# Variants of a minibinder against an ArsC family protein

The target was an ArsC family protein from Alphaproteobacteria.

Target sequence: MSLTVYGLKNCETCRKAMTALSEGGRNPAFVDIRAEPSVAGLIPGWIRAVGEAKIVNRASMTWRKLSDEDKARADDAGKLAGLLDEHRTLIKRPVIVTGSTVHVGWTKAVQAELGV

Starting binder sequence: QFFMYKLGGPLTEEDRELYRELKDAAREANEDGPRSDPKFMRKVERLAEKVVRAAAKRGKSRKQGEEIFVEIADNLLNMFADEEEDREAELRQ

Folding the sequences together gives this model.
Amino acid sequence: MSLTVYGLKNCETCRKAMTALSEGGRNPAFVDIRAEPSVAGLIPGWIRAVGEAKIVNRASMTWRKLSDEDKARADDAGKLAGLLDEHRTLIKRPVIVTGSTVHVGWTKAVQAELGV
Amino acid sequence: QFFMYKLGGPLTEEDRELYRELKDAAREANEDGPRSDPKFMRKVERLAEKVVRAAAKRGKSRKQGEEIFVEIADNLLNMFADEEEDREAELRQ
């Protein structure tokens, strides 16, 4: 069963997740969400799996610098995927995919669900 | 460790203090939510300038320093959001 961690190379949380999953024998793959073009096609599925509230990092500096018009796009189901594709650092990280299950973040709950 | 890698060398004591200030500001920003008051944003701008100056001492441009600041801030904010979610989950127990 494959396990993929989507995140940023320079993200400490993403590195912690990769280390814990590797040490737990899960053999994770890593995908950099700024470098990989195919991420654009995955975002809608991530939104459906975890919801807008979990996937958008509203605490980020990227979010704070958005115009009010762009911030409003986050609340519009028809516009959210495009917003996240235009500003991939808005995506809460890591996004961890195993089979059809999607997890977001490296909380204790996510760690427990993944057995780490 | 991430801060050292992005600045391109060992941290001075001034750099370590700057990193502590960045962490404190990121924790405060996380509590402020999606809005930002002007006084807090002026603090953010002052911290960004400190990062730019630290990067410049290592031969980096202003643009490079600004990018370093945003990367560090976003990584810290991402981490503290997880910590806040954990805290909220514990309080519901």

All structures and binding effects here came from computation, not from measurement.

## Trial 1

N30D/D82K gave much lower predicted affinity than the starting design, which remained the parent. Binder Asp82 had formed a salt bridge with target Lys92 and lain against Gly105 through Thr107, while binder Asn30 only grazed target Ala59. The variant could not be placed reliably. Repulsion between the two lysines was a plausible cause, though neither change was isolated.

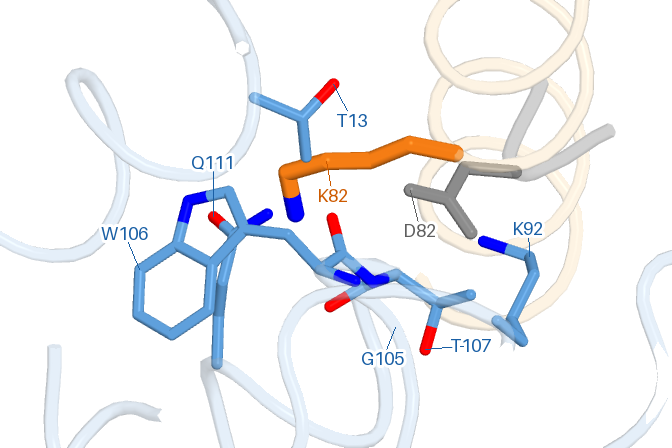
D82K laid onto the parent's pose near target Lys92, Trp106 and Thr107, with the old side chain gray, the new one orange and target residues blue. In every panel, a dashed line is a polar contact in that particular model; some don't hold up in repeat predictions, and the text doesn't count them.

## Trial 2

S36N left predicted affinity about the same. Ser36, in a binder loop, had only brushed target Arg64, and asparagine made no lasting contact, so there was apparently little to lose.

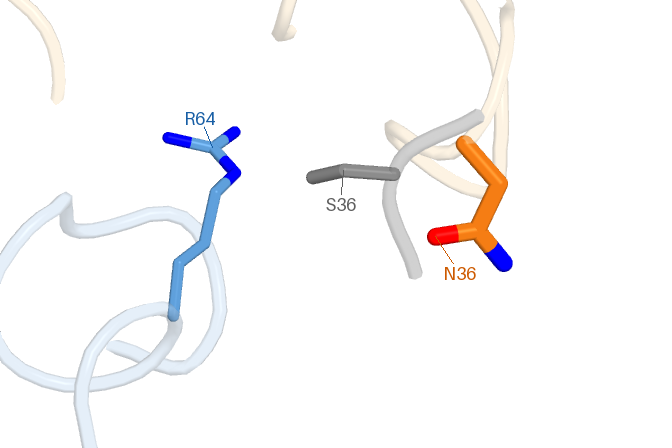
S36N beside target Arg64.

## Trial 3

With N78Y/A81Y/D82M, predicted affinity was far lower. In binder helix 4, Asn78 had hydrogen-bonded to the backbone of target Arg93 and Asp82 to that of target Trp106, while Ala81 scarcely reached target Lys92. No dependable complex emerged, perhaps because three larger side chains crowded this close approach to the target backbone.

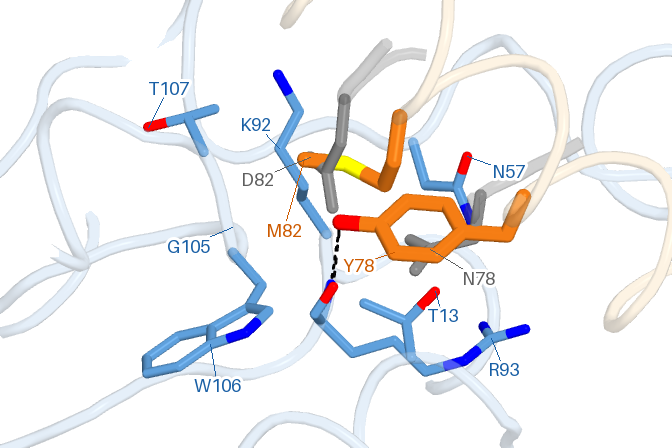
N78Y and D82M near target Lys92, Arg93 and Trp106.

## Trial 4

F2P/D86P lowered predicted affinity sharply. Binder Phe2 had rested on target Asn10, and binder Asp86 had hydrogen-bonded to the backbone of target Lys108. The variant's binding mode was uncertain. Both positions were helical, and proline, lacking a backbone amide hydrogen, may have distorted a helix besides removing those contacts.

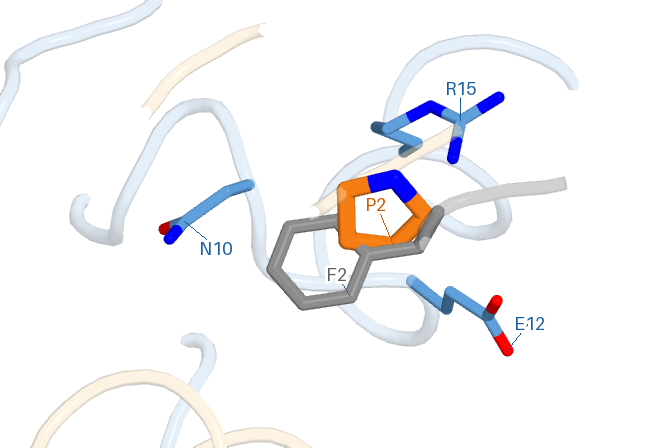
F2P near target Asn10, Glu12 and Arg15.

## Trial 5

F2Y made no appreciable difference to predicted affinity. Tyrosine in binder helix 1 lay against target Asn10 as phenylalanine had, suggesting that the ring made the contact and the hydroxyl added little.

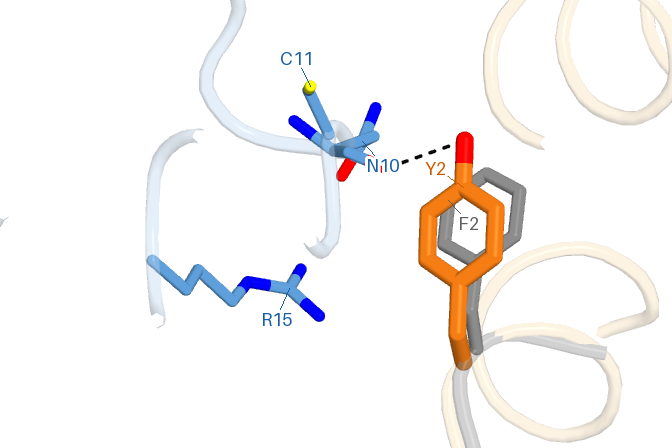
F2Y with target Asn10, Cys11 and Arg15.

## Trial 6

After F2Y/G33I/S36V, predicted affinity stayed level. Binder Tyr2 still met target Asn10, but neither new loop residue held a contact, and the backbone hydrogen bond from binder Gly33 to target Arg64 disappeared. Binder Glu85 also lost its salt bridge to target Lys54, while binder Val70 reached target Lys65. The losses were evidently minor or offset.

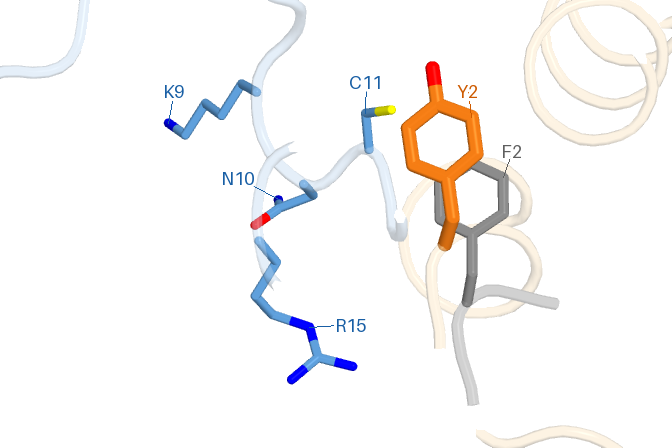
F2Y with target Lys9, Asn10 and Arg15.

## Trial 7

D74E/N78Y brought a much lower predicted affinity. Binder Asp74 had hydrogen-bonded to target Thr62 and the Met61 backbone, and binder Asn78 to the backbone of target Arg93. The variant had no trustworthy placement. Such bonds depend on distance, so longer side chains may not have fitted, but the two effects could not be separated.

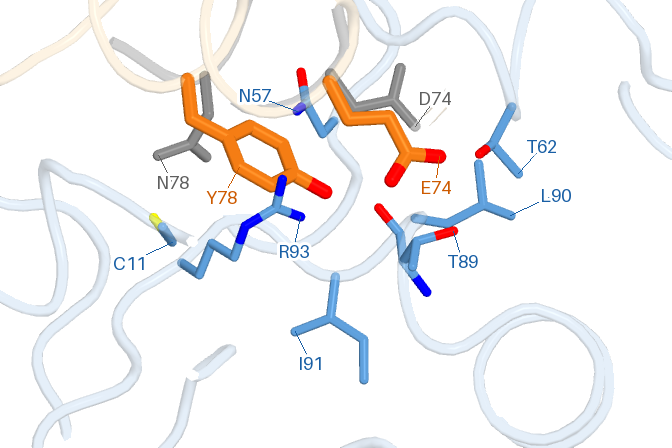
N78Y and D74E laid onto the parent's pose near target Asn57, Thr62 and Arg93.

## Trial 8

K6L/L77I gave much higher predicted affinity and became the parent. In binder helix 4, Leu77 had touched target Ser60 and Met61, whereas isoleucine sat against Ala59 and Ser60. Binder Phe69 now met target Met61, binder Val70 met target Lys65, and binder Glu71 hydrogen-bonded to target Asn10. Binder position 6 only skimmed that asparagine before and after. Isoleucine, branched closer to the backbone, may have seated the helix more snugly, although K6L could also have contributed.

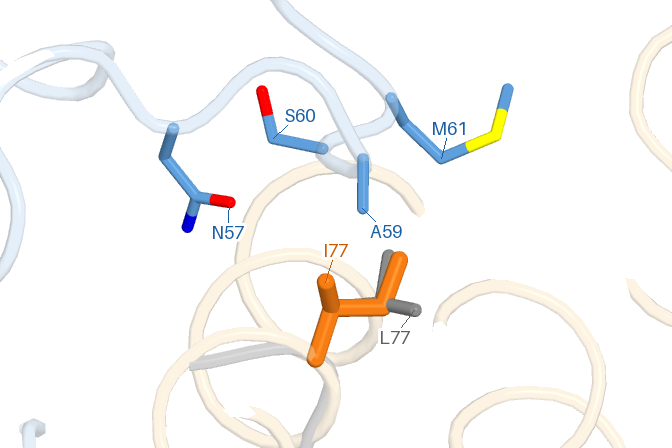
L77I among target Asn57, Ala59, Ser60 and Met61.

## Trial 9

D82S roughly matched the new parent in predicted affinity. Serine covered less of the target than aspartate but kept the hydrogen bond to the Trp106 backbone and the contact with Thr107. A negative charge at binder position 82 therefore seemed unnecessary.

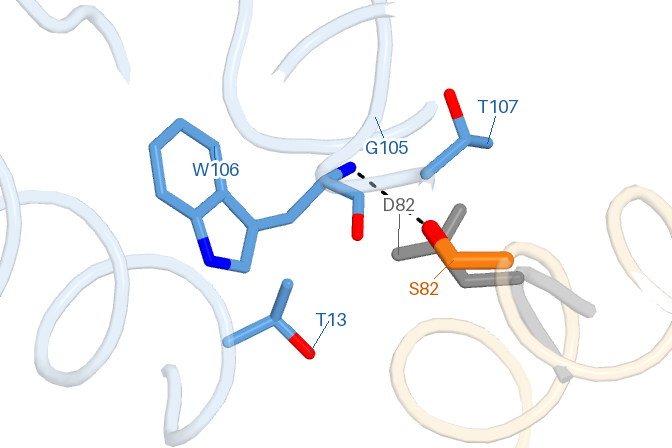
D82S beside target Gly105, Trp106 and Thr107.

## Trial 10

For I77S/N78S/D82Y, predicted affinity was far lower. Binder Ser77 traded packing against target Ala59 and Ser60 for a hydrogen bond to Asn57. Binder Ser78 lost the bond to the backbone of target Arg93, which binder Tyr82 picked up, and binder Asp74 no longer packed against target Met61. The new contacts apparently could not replace the original fit of helix 4.

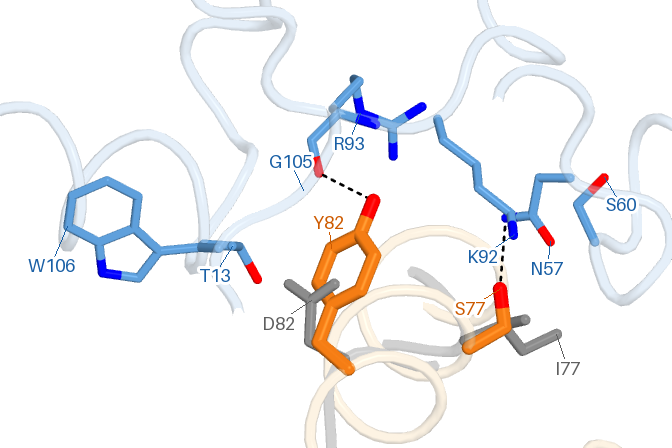
D82Y and I77S near target Asn57, Ser60, Arg93 and Gly105.

## Trial 11

M4F/N30Q left predicted affinity essentially unchanged. Binder position 4 had no stable target contact with either side chain, and Gln30 in binder helix 2 gave up only a glancing touch on target Ala59.

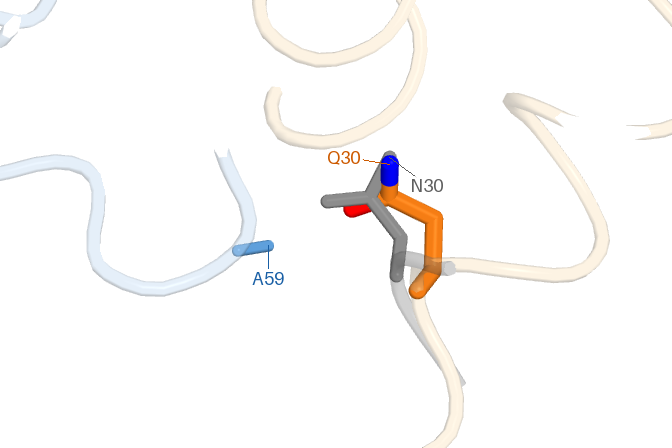
N30Q near target Ala59.

## Trial 12

Y5I/F40N/D74N lowered predicted affinity. Binder Asn74 kept the hydrogen bonds to target Met61 and Thr62, and binder position 5 remained out of contact. Binder position 40 lost a faint touch on target Arg64, and the backbone of binder Arg35 lost its hydrogen bond to that residue. Replacing two aromatic residues may have disturbed the binder's own packing, but the contacts did not settle the cause.

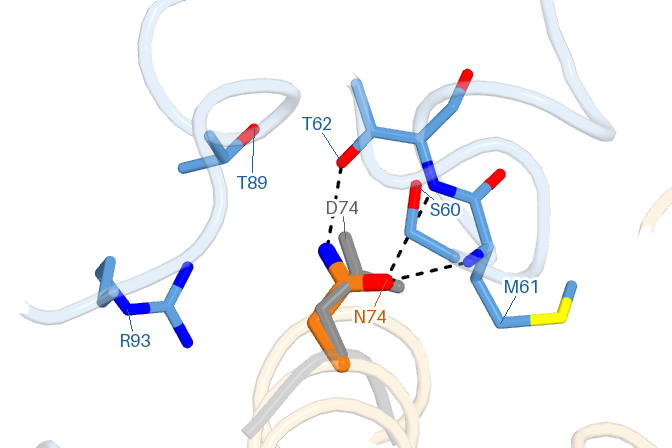
D74N with target Ser60, Met61 and Thr62.

## Trial 13

With F3Q/F40L/D82G, predicted affinity was higher, and all three changes were carried forward. Binder Gln3 lightly touched target Asn10 and Glu12, and binder Leu40 held no target contact. Binder Gly82 lost the hydrogen bond to target Trp106 and only grazed Thr107. These contacts did not explain the gain.

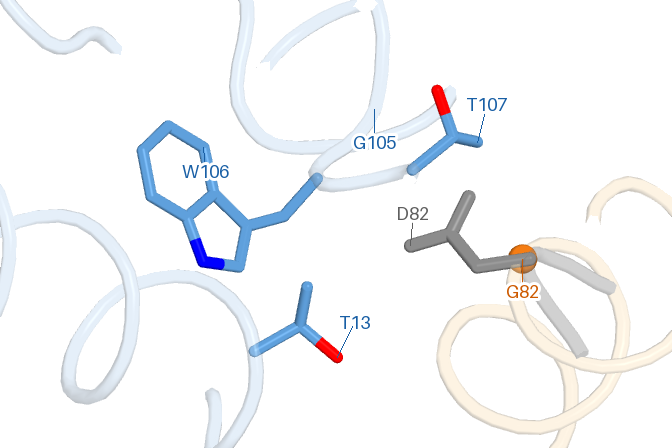
D82G beside target Gly105, Trp106 and Thr107.

## Trial 14

V44L raised predicted affinity, and this variant became the parent. Both side chains, in binder helix 3, pressed against target Met61, and binder Met41 now reached target Arg64. The longer leucine probably filled the space around the nonpolar target methionine better, outweighing a lost hydrogen bond between binder Tyr19 and target Glu12.

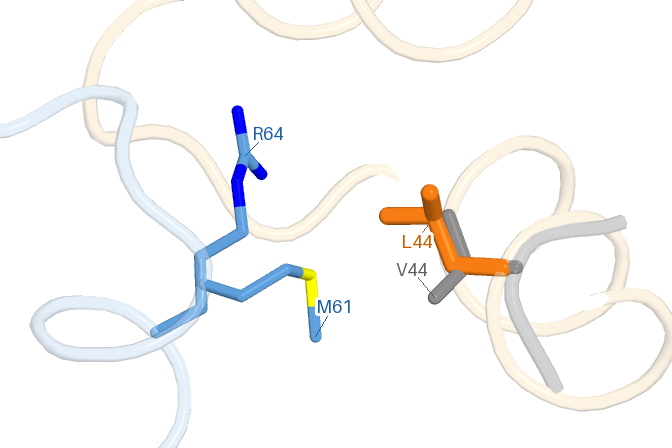
V44L with target Met61 and Arg64.

## Trial 15

N30I/N75I had little effect on predicted affinity. Binder Asn75 had hydrogen-bonded to target Arg93 and the Asn10 backbone, whereas isoleucine simply lay against Asn10 and Cys11. Packing may have compensated for the lost bonds. Binder position 30 stayed marginal to the interface.

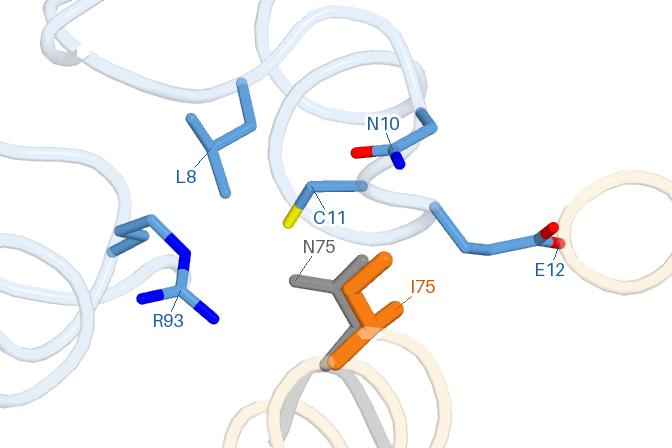
N75I among target Asn10, Cys11 and Arg93.

## Trial 16

With D74N alone, predicted affinity was about equal to the parent's. The neutral amide preserved the hydrogen bonds to target Met61 and Thr62, so geometry seemed to matter more than charge. This pointed to Y5I or F40N as the liability in trial 12, although that parent differed.

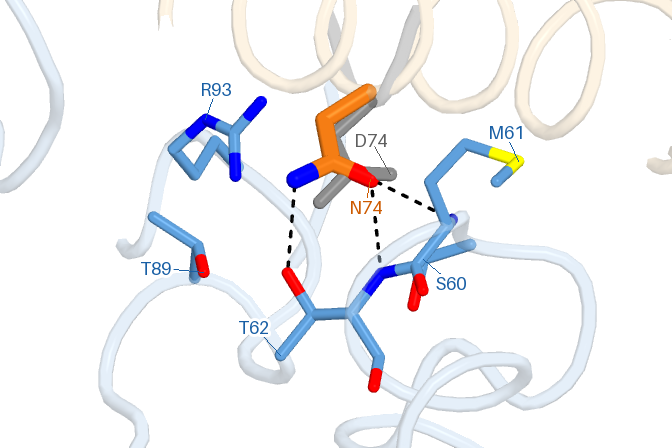
D74N near target Met61, Thr62 and Thr89.

## Trial 17

E71F/I77T kept predicted affinity about the same, and the parent was retained. Binder position 71 exchanged a salt bridge with target Arg34 for ring packing against Leu8, Asn10 and Arg34. Binder Thr77, branched like isoleucine, stayed against target Ala59 and Ser60 and added a hydrogen bond to Asn57. Binder Asp74 gained a bond to target Thr89 but lost packing against Met61. The exchanges appeared to balance.

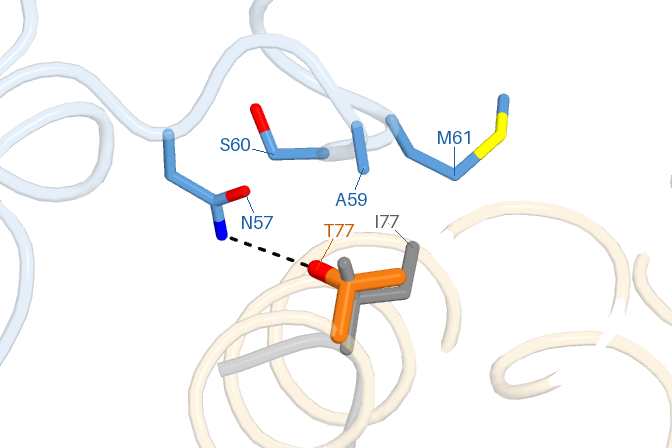
I77T among target Asn57, Ala59 and Ser60.

## The best design and what the predictions favor

The best design came from trial 14 and carried F3Q/K6L/F40L/V44L/L77I/D82G. Its complex was modelled with confidence, and its predicted affinity was much higher than the starting design's.

Final binder sequence: QFQMYLLGGPLTEEDRELYRELKDAAREANEDGPRSDPKLMRKLERLAEKVVRAAAKRGKSRKQGEEIFVEIADNLINMFAGEEEDREAELRQ

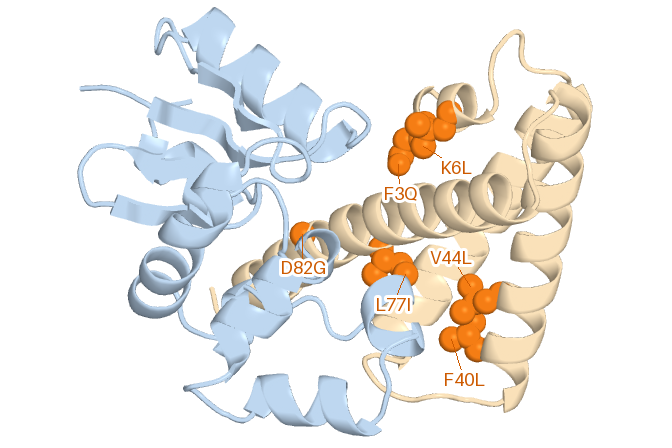
The final complex, with the target pale blue, the binder pale orange and side chains that differ from the start as orange spheres.

The predictions favor nonpolar packing around target Ala59 through Met61, supplied by binder Leu44, Phe69, Ala73 and Ile77. Leucine over valine at binder position 44 was the only gain traced to a single change. At binder position 77, a side chain branched near the backbone appeared suitable, though it was never tested alone.

They also favor short hydrogen-bonding side chains where the binder meets the target backbone: aspartate or asparagine at binder position 74, facing target Met61 and Thr62, and asparagine at binder position 78, facing target Arg93. Around this core, the best design kept an aromatic ring at position 2, loop backbone bonds to target Arg64, and glutamates paired with target Arg34, Lys54 and Lys108, although not every such bond was needed. Binder positions 71 and 75 tolerated nonpolar replacements, and position 82 accepted aspartate, serine or glycine.

On the binder, the predictions argue against lysine or bulky residues at 82, tyrosine or serine at 78, glutamate at 74, serine at 77, tyrosine at 81, prolines at helical contacts, and the Y5I/F40N pair. All of these came in combinations, so their individual costs remain uncertain.